The target is the nucleotide exchange factor GrpE from Limosilactobacillus.

Target sequence: MAEEKKAKQAAAQQTTKAAADSTKKPAADDKVALLTKQVAELKDQLAKKDDQYLRAEAEIQNMTNHFKKERSDLLKYEGQDLIKEILPVLDNLKRALSIKVEDDQGKQLHDGIQMVHDHLEKALASHGVSEIAALNKPFDPTVHQAVSTTAATGDQKPDTVVQVYQAGYQLKDRVLRPAMVVVAQ

Starting minibinder sequence: SERRRELEEIFEIFFEDALHLGRLADRAPPEMREILIEAAAALFMFLYDLGEAIGIDALRAFEDADLPPSAQEAYELFRRRLRRRRAAR

Backbone model:
């Protein structure tokens, strides 16, 4: 009885209309059996379509993320090259600020130059560009380049940056240009 | 796009900064003036290259602007450097 039921259920699942042939029960019982089988089939189809939908959603999301990343990388690359072109402007403004002035007109001029320099740096910072910390920091070869060394004096610790010849900059976590520094030894 | 609109804003801001450098250079002692002219010329070159990347006619914008005297000198320096860069290709 149980073994015969398993074999008939396996065969009947391949031919869904055969279920009513061997039992001449009241029409209500035959209809319930047919409807129960149809409900099971519809549930299986729903689960299969739901699985296909979830896989399709995941594929669409993966393709969308890939295209977004590819486009973002291209724009970032072009912007990085252009950002590197502004760095000489900042270098020249720092050089101009190093020129000693003693009168009120000269101080106002320095304030104006400082304002332009800070305005350019602020605009770059809003796009993820920042100056690399160097002066009085431990030398870090990933972001600094030592152009010379000097004997440590006073309270200076070995391997500390004691002078910055040229400011370095990074775009978020990517070094655009290392800081050119003098390191105590 | 949002990226292009951000770059157009950078163009406008840095162009105004080039004009401001010219006004500062007009009042600067000779050594400082020459440094500021170099900064402004480099800024014009940056603006030109940015304009090429985003479809702004930077040379038209520079020619249409009322450049302070030292910014005009920086613009002429930029133009000479641009011609040299083009000849080197």
């Amino acid at each position: 009885m149980a073994e015969e039921k398993k074999a008939k259920q396996a065969a009947a699942q391949q031919t869904t209309k055969a279920a009513a042939d061997s039992t001449k029960k009241p029409a209500a019982d035959d209809k319930v059996a047919l409807l129960t089988k149809q409900v099971a089939e519809l549930k299986d189809q729903l689960a299969k379509k739901d699985d296909q939908y979830l896989r399709a959603e995941a594929e669409i999301q993966n393709m969308t993320n890939h295209f977004k990343k590819e486009r973002s990388d291209l724009l970032k690359y072009e912007g990085q090259d252009l950002i590197k072109e502004i760095l000489p402007v900042l270098d020249n403004l720092k050089r101009a600020l190093s020129i000693k002035v003693e009168d009120d007109q000269g101080k106002q001029l320095h304030d104006g130059i400082q304002m332009v320099h800070d305005h350019l740096e602020k605009a770059l910072a809003s796009h993820g560009v920042s100056e690399i910390a160097a002066l009085n920091k431990p030398f870090d070869p990933t972001v600094h380049q030592a152009v010379s060394t000097t004997a440590a004096t006073g309270d200076q610790k070995p391997d500390t940056v004691v002078q910055v010849y040229q400011a370095g900059y990074q775009l978020k976590d990517r070094v655009l240009r290392p800081a050119m520094v003098v390191v105590a030894q | 796009s949002e990226r292009r609109r951000e770059l157009e804003e950078i163009f406008e801001i840095f162009f105004e900064d080039a004009l401001h450098l010219g006004r500062l250079a007009d009042r600067a002692p000779p050594e400082m003036r020459e440094i500021l002219i170099e900064a402004a010329a480099a800024l014009f070159m940056f603006l030109y290259d940015l304009g090429e990347a985003i479809g702004i006619d930077a040379l038209r914008a520079f020619e249409d602007a009322d450049l302070p005297p030292s910014a005009q000198e920086a613009y002429e320096l930029f133009r000479r450097r641009l011609r040299r860069r083009r000849a080197a290709r």

Every structure and outcome here expresses how a computational model sees the interface, and none comes from a laboratory measurement.

How does the binder fare with A to F at position 28, in a loop?

Prediction: It ranks worse than the starting design, which remains the reference. Binder A28 only grazes target L109, and with phenylalanine the binder cannot be placed reliably on the target. The ring may need more room than this loop offers.

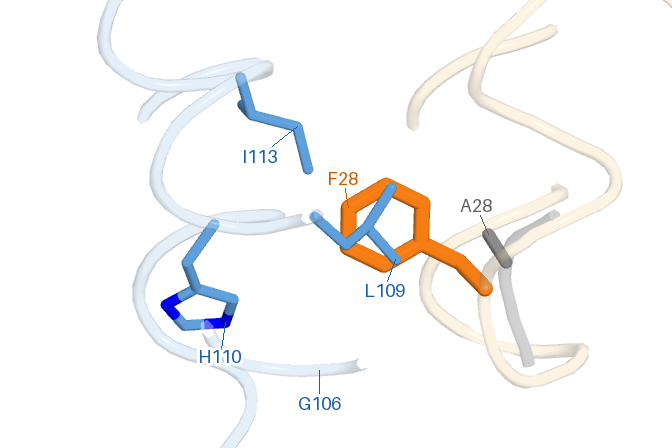
A to F at position 28, overlaid on the reference pose, with the old side chain gray, the new one orange and target G106, L109, H110 and I113 blue. Dashes in these pictures mark polar contacts in a single prediction; the text counts only contacts that most of the models share.

What about A to V at position 28?

Prediction: This variant also comes out behind. Its binding arrangement is uncertain, so no new contacts can be described. Even a small branched side chain may crowd target L109 or strain the loop.

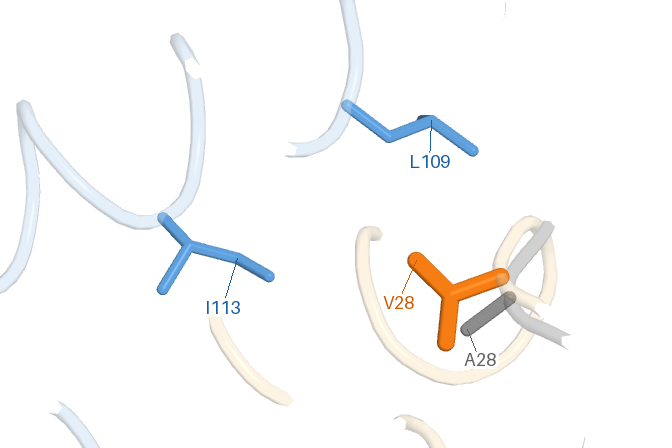
A to V at position 28, with target L109 and I113.

What follows from R to H at position 3, in the binder's first helix?

Prediction: The mutation is predicted to be neutral and is not kept. Histidine rests against target L75, which arginine only brushes, but the closer contact brings no evident advantage.

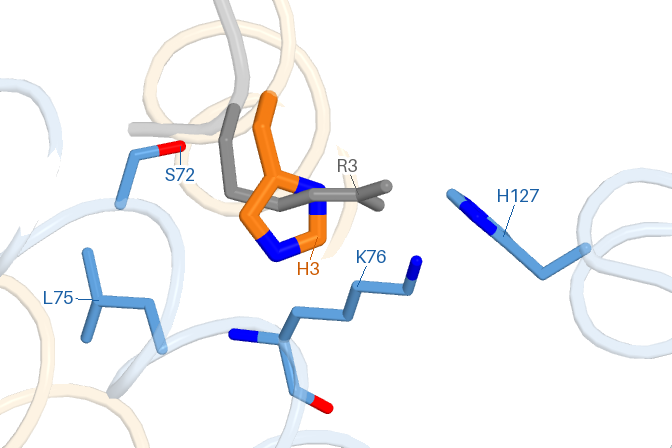
R to H at position 3, with target S72, L75, K76 and H127.

Does E to I at position 38, in the second helix, change the ranking?

Prediction: It ranks about the same, so the reference stands. Both side chains merely skim target N92, while binder F46 loses its contact with target E85 in the variant. Trading a charge for a hydrophobic group seems to matter little at this peripheral site.

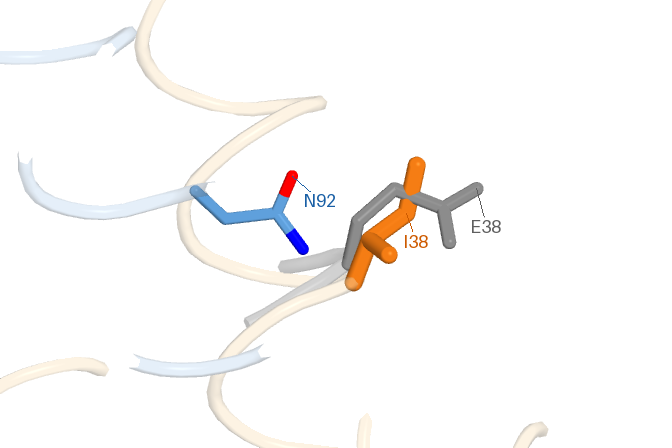
E to I at position 38, with target N92.

How does F to G at position 14, in the first helix, compare?

Prediction: It comes out about level and is not carried forward. Binder F14 lies against target I86, L120 and A123, whereas glycine makes no lasting contact. Losing that hydrophobic packing would ordinarily be costly, so the contacts do not explain this result.

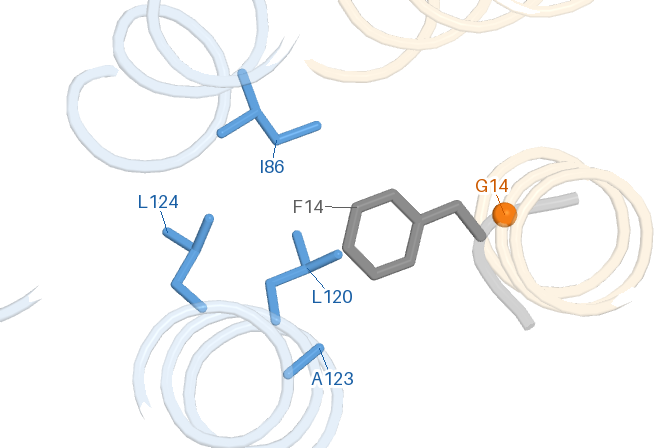
F to G at position 14, with target I86, L120, A123 and L124.

What is the effect of F to R at position 46, in the second helix?

Prediction: The variant is a poorer predicted binder. Binder F46 covers target L82, E85 and I86, but with arginine the model finds no dependable arrangement. Although arginine could in principle pair with target E85, the neighboring leucine and isoleucine probably suit a nonpolar ring better.

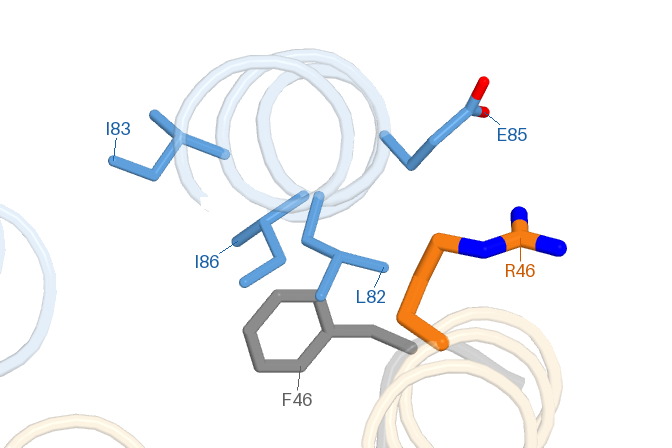
F to R at position 46, with target L82, I83, E85 and I86.

Where does I to E at position 13, in the first helix, leave the design?

Prediction: It ranks far better and becomes the reference. Isoleucine sits against target H119, while glutamate only just reaches it in this structure, so tighter packing is not the explanation. A carboxylate may suit the polar histidine, or a partly exposed site, better than a hydrocarbon does, though no hydrogen bond between the two is modelled.

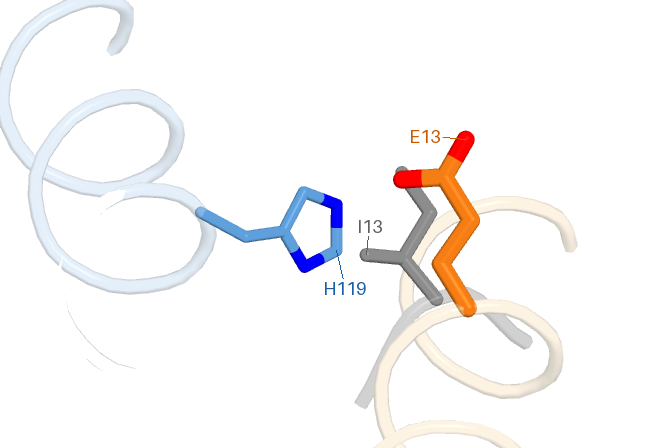
I to E at position 13, with target H119.

With binder E13 in place, what does F to M at position 44 do?

Prediction: The ranking is essentially unchanged, and phenylalanine stays. Neither side chain at this second-helix position keeps in contact with the target, and exchanging one hydrophobic residue for another appears tolerable.

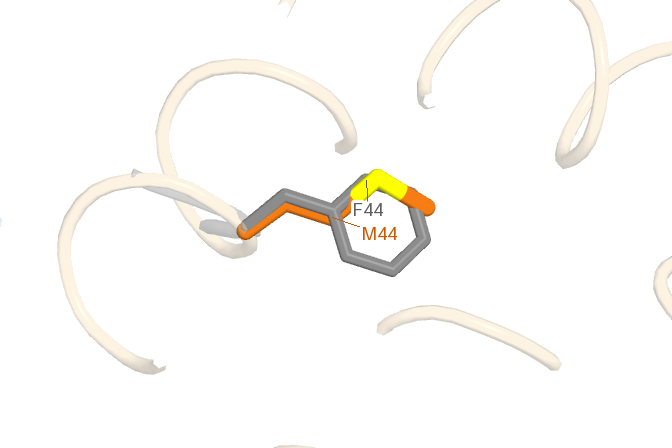
F to M at position 44, with no target residue near enough to draw.

How does the design respond to L to F at position 21, in the first helix?

Prediction: This mutation is predicted to be strongly deleterious. Binder L21 nestles against target L93 and V116, and with phenylalanine the complex is no longer modelled with confidence. Both residues are hydrophobic, which suggests that the larger, flat ring fits this spot poorly.

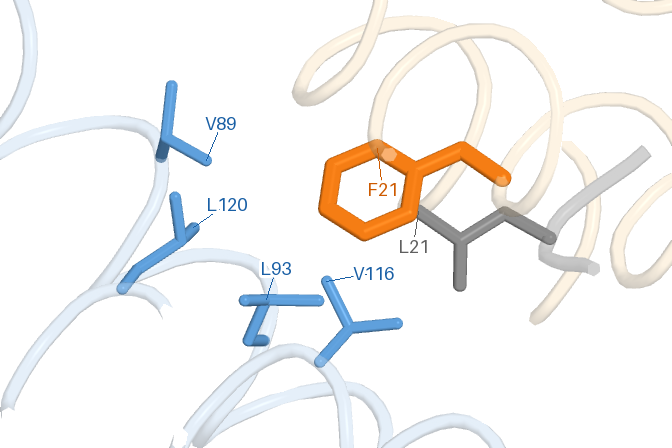
L to F at position 21, with target V89, L93, V116 and L120.

What happens with A to Q at position 42, in the second helix?

Prediction: The variant comes out far ahead, and Q42 joins E13 in the reference. Alanine has only a glancing contact with target V89. Glutamine leans on target P88 and hydrogen bonds to target N92, and elsewhere binder R27 gains contact with target L109. The longer side chain plausibly helps by spanning a gap and offering an amide partner to the asparagine.

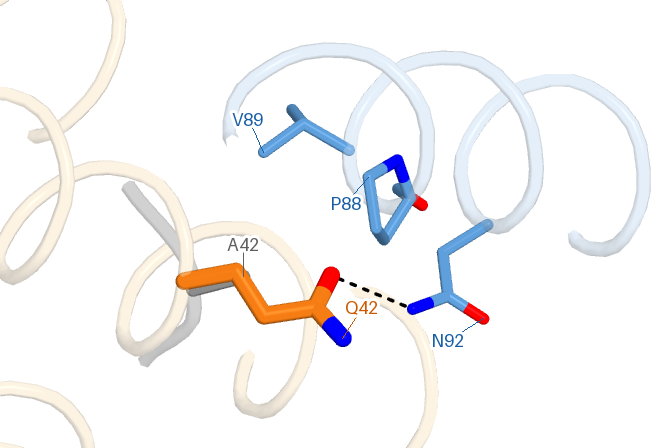
A to Q at position 42, with target P88, V89 and N92.

How does A to V at position 61, in the third helix, turn out?

Prediction: It ranks worse, so alanine is retained. Neither residue has a consistent contact with the target, leaving the result unexplained by the interface. Valine's lower preference for helices is one possible cause.

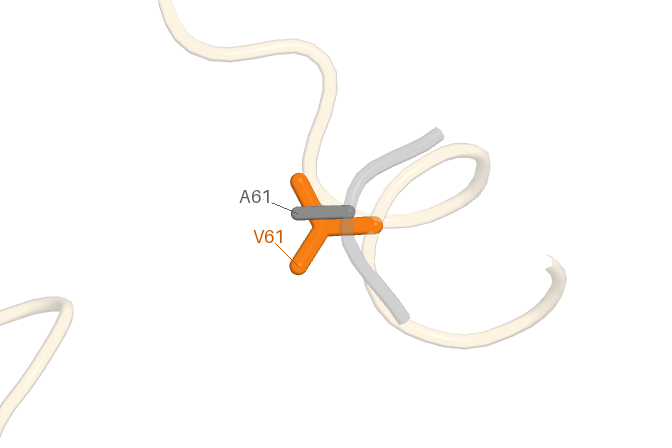
A to V at position 61, with no target residue near enough to draw.

What does F to M at position 14 do to the current reference?

Prediction: It yields a much poorer predicted binder. Methionine keeps the contact with target L120 but loses those that phenylalanine makes with target I86 and A123. Lost packing alone is an incomplete explanation, since glycine gives up more and is neutral in the starting design. The position may matter more alongside binder E13 and Q42, but the two replacements are never compared in the same background.

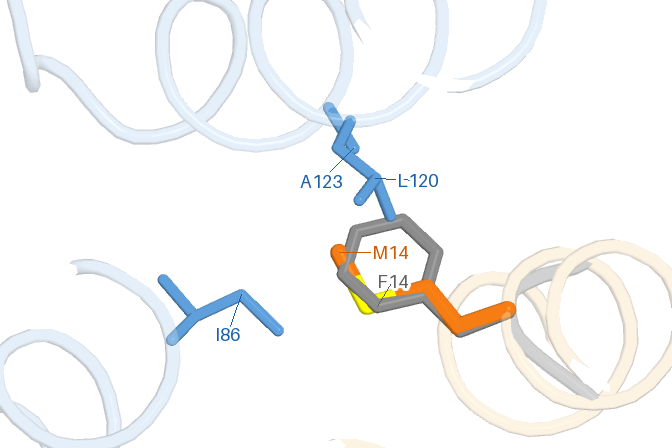
F to M at position 14, with target I86, L120 and A123.

Where does E to L at position 13 rank?

Prediction: It falls far behind the reference. Binder E13 now lies against target H119, and leucine does too, so contact alone does not separate them. With both isoleucine and leucine ranking well below glutamate, the likely preference is for polarity or negative charge.

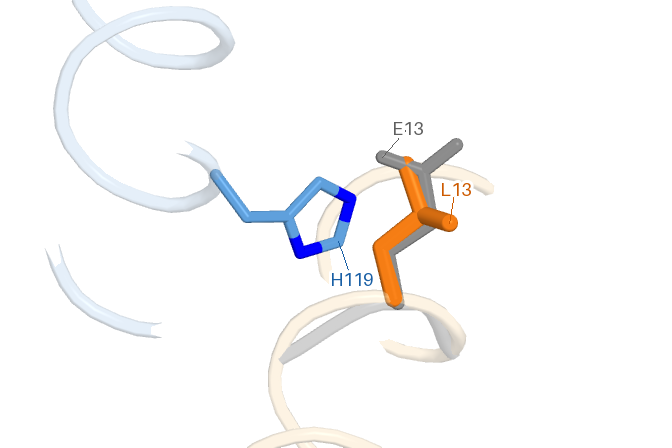
E to L at position 13, with target H119.

What comes of A to E at position 28, back in the loop?

Prediction: The variant ranks far worse. Alanine's light touch on target L109 gives way to a complex with no trustworthy placement. Aromatic, branched and acidic replacements all lose here, which points to limited room or a loop shape that favors alanine.

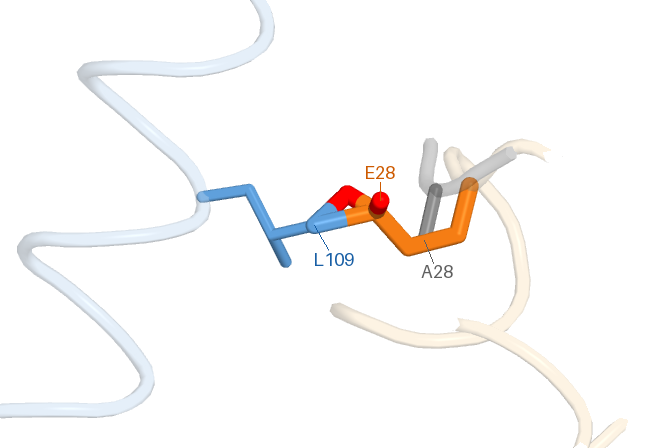
A to E at position 28, with target L109.

How does Q to E at position 42 compare with the reference?

Prediction: It is predicted to be strongly deleterious, and glutamine stays. Glutamate preserves both the packing against target P88 and the hydrogen bond to target N92, so the contacts do not account for the drop. The side chains are similar in shape, making charge the likely cause: a carboxylate is costly to shield from water and might be repelled by target E85.

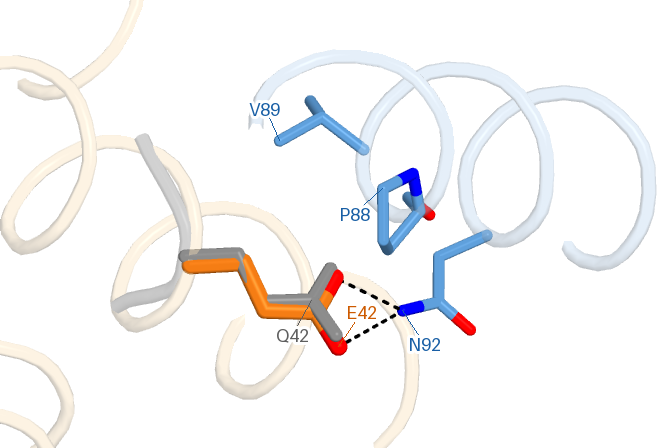
Q to E at position 42, with target P88, V89 and N92.

The best design overall carries I to E at position 13 and A to Q at position 42. It ranks far better than the start, and its interface is modelled with confidence.

Final sequence: SERRRELEEIFEEFFEDALHLGRLADRAPPEMREILIEAAAQLFMFLYDLGEAIGIDALRAFEDADLPPSAQEAYELFRRRLRRRRAAR

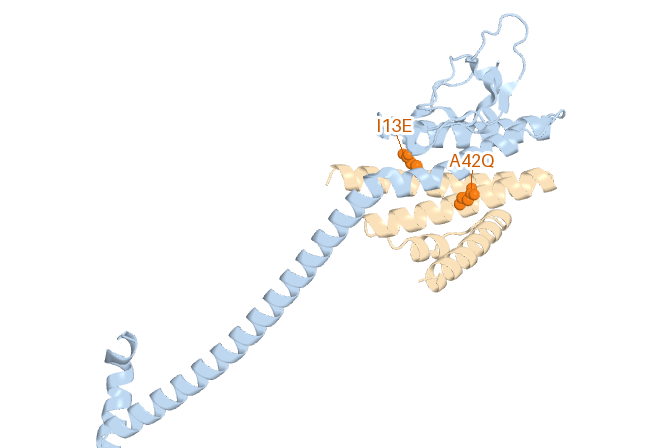
The whole final complex, with the target pale blue, the binder pale orange and the mutated binder side chains E13 and Q42 as orange spheres.

Against GrpE, the predictions favor a hydrophobic face built from two helices, with well-matched polar residues alongside. On the binder's first helix, F14 meets target I86, L120 and A123, binder L21 meets target L93 and V116, and binder L24 meets target L109, G112 and I113. On the second, binder M32 and L36 share target I113, binder I35 lies along target N92, R95 and A96, and binder F46 and L50 share target L82. Among these positions, the variants support leucine at 21, phenylalanine at 46 and, less consistently, phenylalanine at 14. The others rest on modelled contacts alone.

The predicted gains come from polar side chains: glutamate at binder position 13 beside target H119, which also hydrogen bonds to binder D17, and neutral glutamine at binder position 42, reaching target N92. The predictions favor keeping alanine at binder positions 28 and 61, and avoiding isoleucine or leucine at 13, methionine at 14, a bulky ring at 21, a negative charge at 42 and arginine at 46.